The binder covered a surface made largely of loops on its target, a bacterial thioredoxin family protein. Nonpolar side chains and exposed backbone lay in the middle of this patch, with charged residues around the rim.

Target sequence: MIVEMLHTEGCPHAEEYLPRLRRLVAEAGVSDPVRVRMVADAEEAQRERFLGSPTVRVDRRDVDPGADARRDYGLSCRLYRGPSGVSGMPPDDWVLALLRSMGAVADHERAPEGTC

The starting design was a 66-residue minibinder: NDDEKLMSYMIYVYKKALEYVSDDSEDRDAAYKIFESGLRGYRKKRGYSPETIERYVKRIIEELKQ

Predicted starting complex, target first:
Amino acid sequence: MIVEMLHTEGCPHAEEYLPRLRRLVAEAGVSDPVRVRMVADAEEAQRERFLGSPTVRVDRRDVDPGADARRDYGLSCRLYRGPSGVSGMPPDDWVLALLRSMGAVADHERAPEGTC
Amino acid sequence: NDDEKLMSYMIYVYKKALEYVSDDSEDRDAAYKIFESGLRGYRKKRGYSPETIERYVKRIIEELKQ
Repeated sequence: MIVEMLHTEGCPHAEEYLPRLRRLVAEAGVSDPVRVRMVADAEEAQRERFLGSPTVRVDRRDVDPGADARRDYGLSCRLYRGPSGVSGMPPDDWVLALLRSMGAVADHERAPEGTC
Repeated sequence: NDDEKLMSYMIYVYKKALEYVSDDSEDRDAAYKIFESGLRGYRKKRGYSPETIERYVKRIIEELKQ
């Protein structure tokens, strides 16, 4: 399982969020470290389909289930619209749900049922 | 020049991002604060003076509100 956080240079939201993301990954039982990668320019933002900083992906899927409908790629702060309003960080539930969903798929391939 | 191109780019990108925010004043105010924080962090890492950063941020936010 590959967990990535993509961020812009100097993004205070990404700096603040990274420890929280690491805790969520540990809570989901994922032992792989979070891979942190900077998106440095507008061309890279287009190539990476980068919706803003921070972006969180699990096995190349965005934690926001609505991300595929968006096309506003760029070197920007990302706006997350969660249950408590607009934030610069994704809701915990989106991250945990995706980690658990992808973890279940990986377990299914290696084991027939339900061990983590 | 390069600063003006970057300013135009940031205005364009943030206007597109604002399309995903409701007209609710609390959501829009939260979005502006998120954008300001990010703009300050980026320019600080690039070595801009605090005065230049604040002028840049103010100009972009004023443009977004139009």

Every structure and outcome here reflects how a prediction model saw the interface, and none was measured in a laboratory.

On the binder's first helix, Y9, V13 and Y14 lay along target residues G74 to C77, with both tyrosines hydrogen bonding to the backbone. On the second helix, A31, I34 and F35 gathered around target L79, while R46 formed a salt bridge with target E9. Each variant was made from the best design so far, called the parent, and compared with it.

V21Y/G41N left the modelled interaction about as strong as before. In the loop between the helices, V21 had touched target V86, and tyrosine extended that contact to target L79 and R81. On the second helix, asparagine settled against target P12, which glycine had only grazed. The added contact brought no clear benefit, and neither substitution was kept.

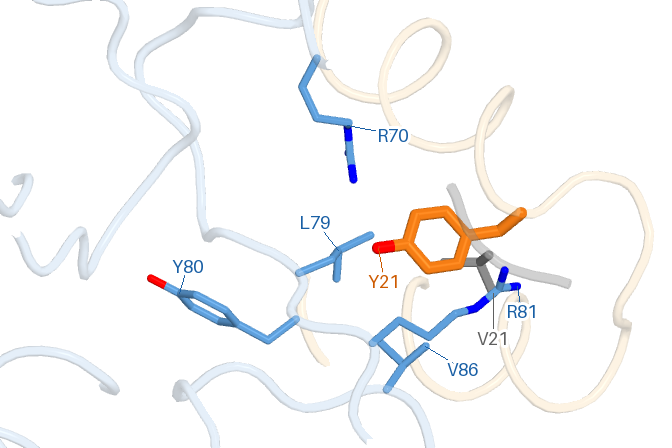
V21Y is shown near target L79, R81 and V86, with the old side chain gray, the new one orange and target residues blue. The close-ups each come from a single predicted structure, whose polar contacts are dashed; the text goes by what most predictions agree on, which may be fewer bonds.

N1S/S37K was computed to be favorable and became the parent. On the second helix, S37 had scarcely reached target P12 and H13, whereas the longer lysine lay against both and formed a salt bridge with target E16. Position 1 had no lasting contact in either form, so lysine was the likelier contributor, although it was never tested alone.

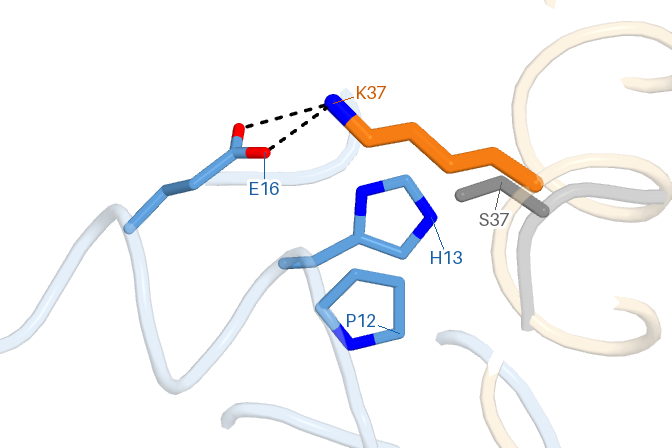
S37K is shown with target P12, H13 and E16.

M10L/K16D was computed to be neutral and was dropped. Leucine, like methionine, only brushed target L75, and position 16 stayed against target D72. Reversing a charge beside an aspartate might have been expected to hurt, but these first-helix positions appeared tolerant.

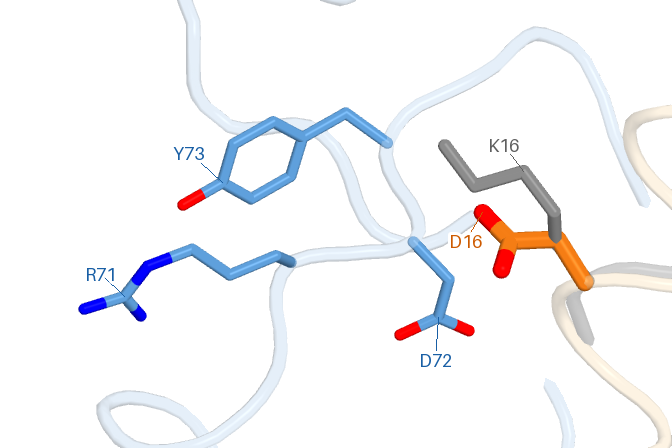
K16D appears beside target R71, D72 and Y73.

With V13R, the modelled interaction hardly changed, so valine stayed. Arginine preserved the contacts with target G74 and S76 and added hydrogen bonds to S76 and the backbone of target D72 and Y73. The cost of ordering a flexible side chain and removing its water may have offset those bonds.

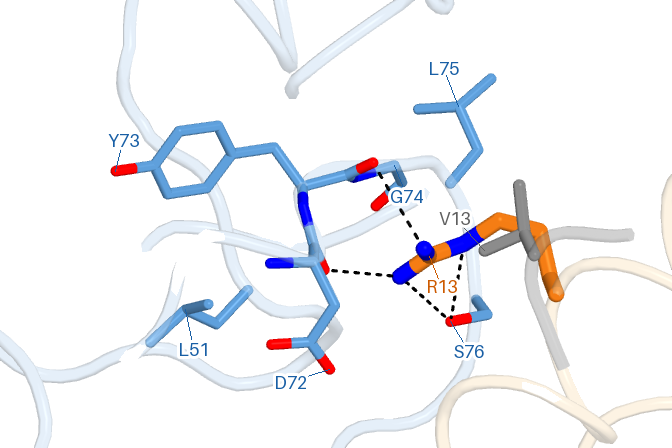
V13R is drawn with target L51 and the stretch from D72 to S76.

A30W/I34E was computed to be highly unfavorable and was rejected. In the parent, A30 had just reached target V86, while I34 nestled among target H13, L79, V86, S87 and G88. The variant could not be placed reliably on the target. Burying a charge at position 34 was a plausible cause, though the bulky tryptophan may also have interfered.

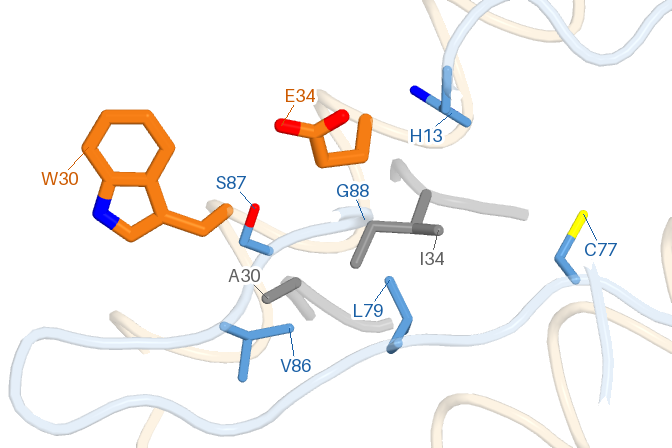
I34E and A30W are shown with target H13, L79, V86 and their neighbors.

The modelled interaction got weaker with V13E/A17L, and the parent stood. Glutamate only skimmed target G74 and S76, where valine had packed, and leucine, a helical turn away, found no firmer hold than alanine. The salt bridge from binder R46 to target E9 also disappeared. Glutamate may have fitted this loop poorly, but its effect could not be separated from leucine's.

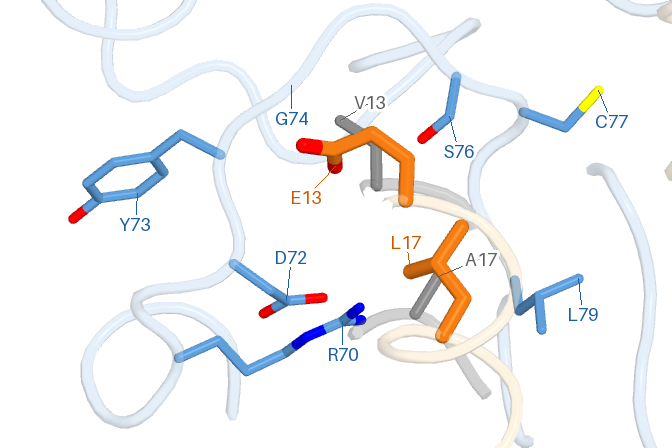
V13E and A17L appear with target residues including D72, G74, S76 and L79.

V13Y/I34Q made the modelled interaction much weaker and was discarded. No dependable arrangement of the complex emerged, so the new contacts were unknown. Glutamine is uncharged, but its amide needs hydrogen bond partners that the side chains of target L79 and V86 cannot offer. Tyrosine might also have crowded the target loop at G74 and S76.

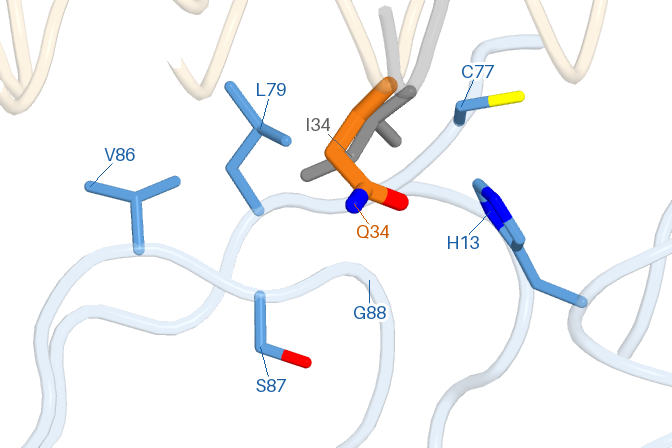
I34Q is drawn among target H13, C77, L79 and V86 to G88.

S22G/F35T made little difference to the modelled interaction and was not adopted. Loop position 22 had no stable contact before or after. Threonine gave up phenylalanine's packing against target C77 and L79, while binder Y14 regained its hold on target C77. The ring at position 35 therefore seemed dispensable in this setting.

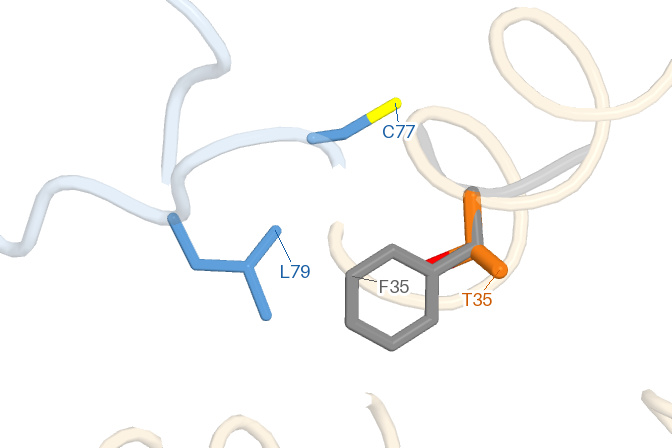
F35T is shown next to target C77 and L79.

V13M/A31L was computed to be strongly unfavorable, leaving the parent in place. Valine had rested on target G74 and S76 and alanine on target L79, but the variant yielded no trustworthy binding geometry. Both replacements were nonpolar and larger, which suggested a problem of space. Where an alanine already reaches the target, a leucine may push the whole helix away.

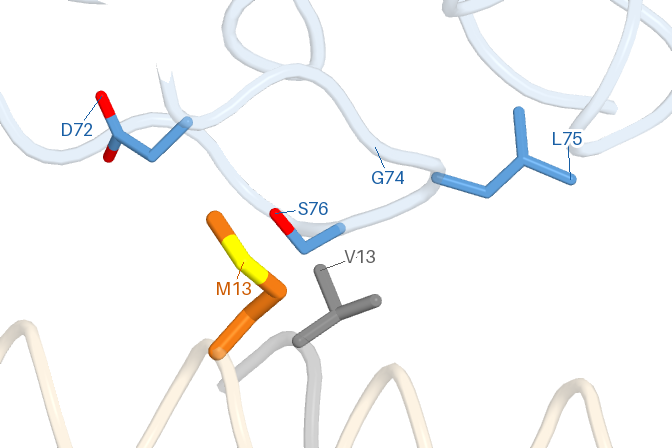
V13M appears alongside target D72, G74, L75 and S76.

With M10Q/V21I, the modelled interaction got stronger, and both substitutions were carried forward. Isoleucine kept valine's contacts with target L79 and V86 and also reached target R81. Glutamine lost methionine's faint contact with target L75, while nearby binder Y14 recovered its hydrogen bond to the backbone of target C77. Either fuller loop packing or a better seated first helix could have explained the gain.

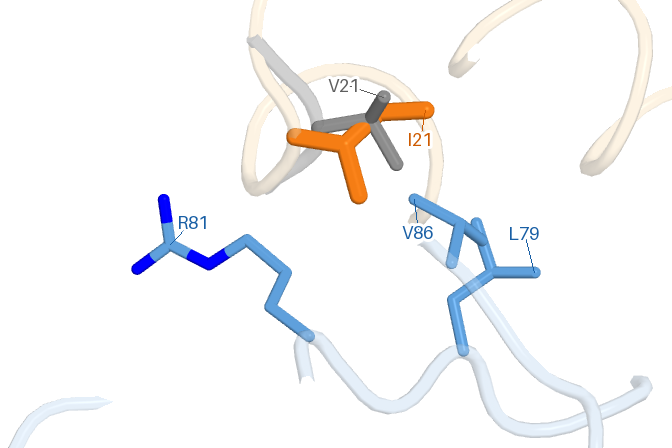
V21I is drawn with target L79, R81 and V86.

D27E was computed to be about neutral, so aspartate remained. The longer acid, near the start of the second helix, still touched target V86 and formed a salt bridge with target R81, but binder I21 lost its contact with V86. One interaction may simply have been traded for another.

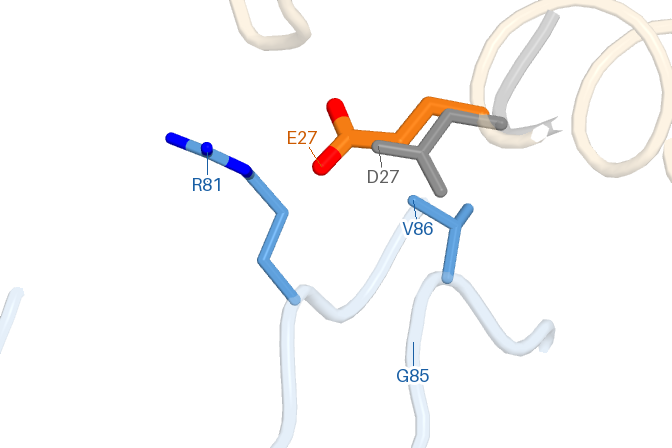
D27E is shown near target R81, G85 and V86.

Y20E was computed to be favorable and entered the parent. At the end of the first helix, tyrosine had leaned on target R70 and made a backbone hydrogen bond to target R81. Glutamate lost that bond but kept the packing and added a salt bridge with R70. This attraction apparently outweighed repulsion from nearby target D72.

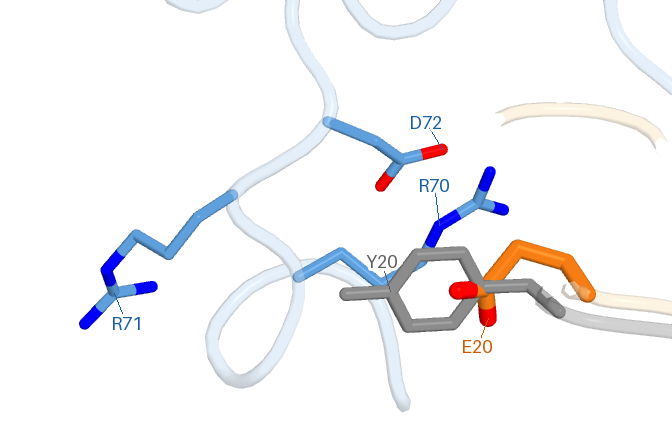
Y20E appears with target R70, R71 and D72.

A31V greatly weakened the modelled interaction and was rejected. Valine touched target V86 as well as alanine's partner, target L79. On the other helix, however, Y9 shifted and lost its hydrogen bond to target L75, and V13 came away from target S76. The branched side chain probably wedged the binder out of position, which would also fit the earlier result with leucine here.

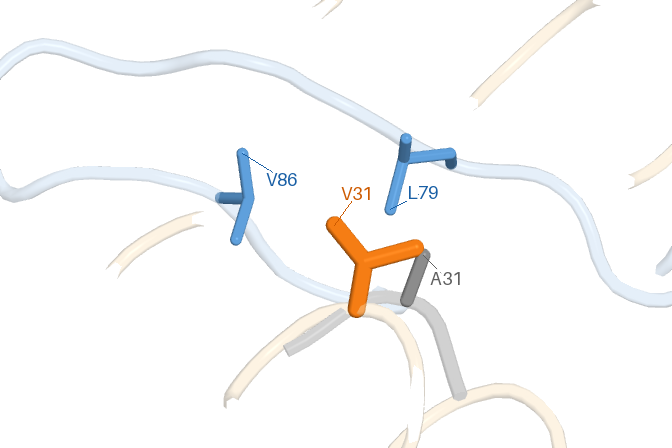
A31V is drawn beside target L79 and V86.

Y9M/K16Y was computed to be very unfavorable and was not kept. Methionine lay against target G74 and L75 but lacked tyrosine's hydrogen bond to the L75 backbone and its reach to target A42. The new Y16 packed more closely on target D72 than lysine had, while binder E20 lost its salt bridge with target R70. Either disturbance could have mattered.

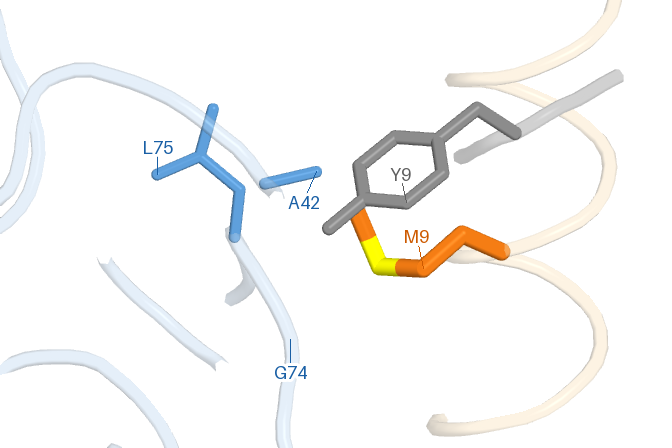
Y9M is shown with target A42, G74 and L75.

Under V13H/Y14M, the modelled interaction became far weaker, and the parent was retained. Histidine added hydrogen bonds to target S76 and the backbone of target L51 and D72. Methionine still touched S76 but lost tyrosine's packing and hydrogen bond at target C77, and binder E20 again parted from target R70. The new bonds apparently did not make up for these losses.

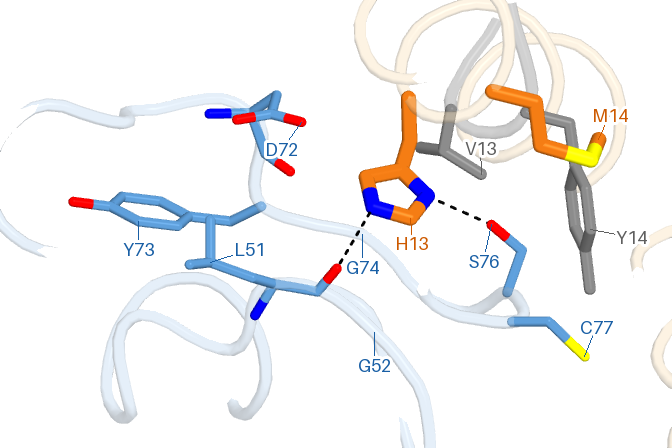
V13H and Y14M appear with target residues including L51, D72, S76 and C77.

Y14H/D27E left the modelled interaction essentially unchanged and was set aside. Histidine packed less extensively than tyrosine but preserved the hydrogen bond to the backbone of target C77, and either acid at position 27 paired with target R81. The contrast with methionine suggested that hydrogen bonding mattered at position 14, although neither replacement was tested alone.

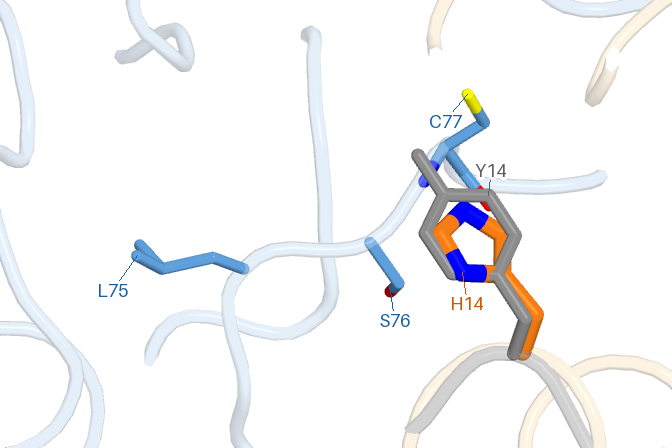
Y14H is drawn near target L75, S76 and C77.

I34A was computed to be unfavorable, so isoleucine stayed. Alanine kept the backbone hydrogen bond to target H13 but lost the side chain's packing against target H13, C77, L79 and V86 to G88. This single substitution pointed to the value of filling that hollow. The larger setbacks in the variants carrying glutamate or glutamine were consistent with an added penalty for burying polar atoms.

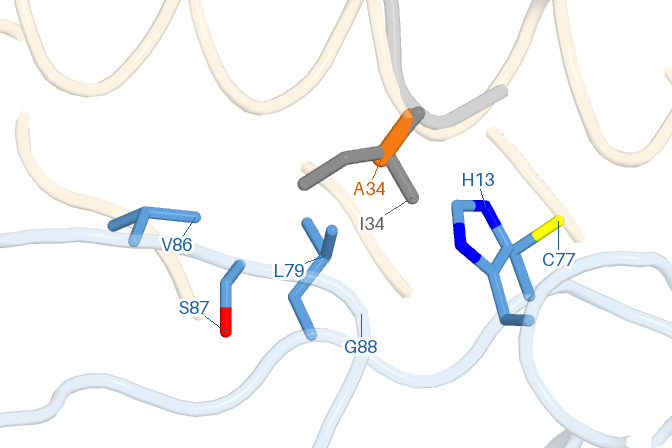
I34A is shown among target H13, C77, L79 and V86 to G88.

For A17V, the modelled interaction held about level, and the parent was unchanged. Valine firmed up alanine's marginal contact with target L79, but binder V13 slipped from target S76 and binder I21 from target V86. The packing seemed to have been redistributed without a net gain.

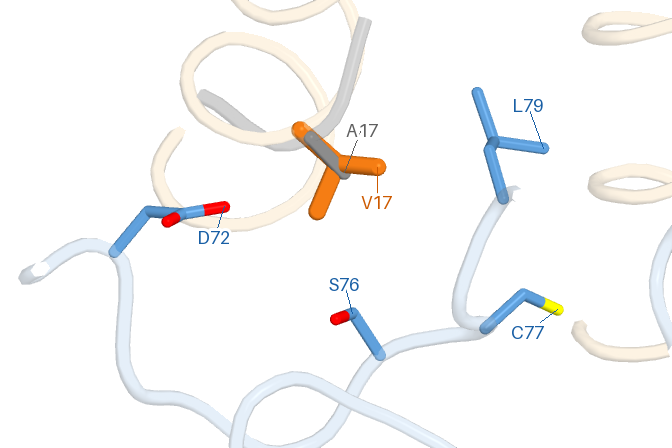
A17V appears with target D72, S76, C77 and L79.

The best design carried N1S/M10Q/Y20E/V21I/S37K. Its modelled interaction was much stronger than that of the starting design, and its interface was predicted with confidence.

Final sequence: SDDEKLMSYQIYVYKKALEEISDDSEDRDAAYKIFEKGLRGYRKKRGYSPETIERYVKRIIEELKQ

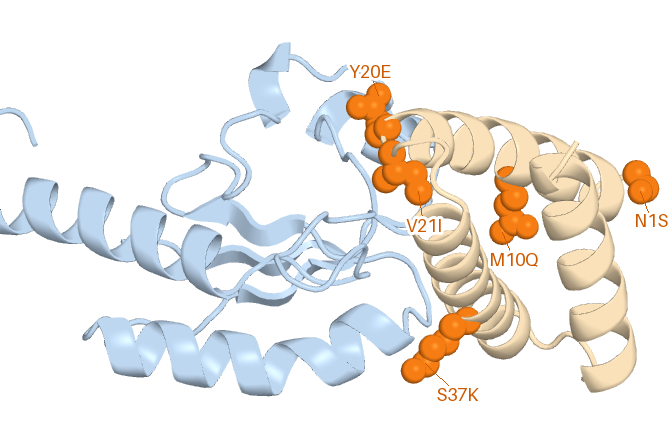
The final complex is shown with the target pale blue, the binder pale orange and the side chains that differ from the start as orange spheres.

Against this target, the predictions favored a closely fitted nonpolar center, with binder I34 filling the hollow beside target L79 and V86, a small alanine at position 31, and isoleucine at loop position 21, adopted together with Q10. Along the first helix, they appeared to prefer rings able to hydrogen bond to the target backbone: tyrosine at position 9, and tyrosine or histidine at 14. Valine sufficed at position 13. At the rim they favored complementary charges, with binder E20 facing target R70 and, less certainly, binder K37 facing target E16. They argued against enlarging position 31 or shrinking position 34 and, from paired substitutions, against polar residues at 34 or methionine at 9 and 14. Extra contacts were not predicted to help when they came at the expense of this central fit.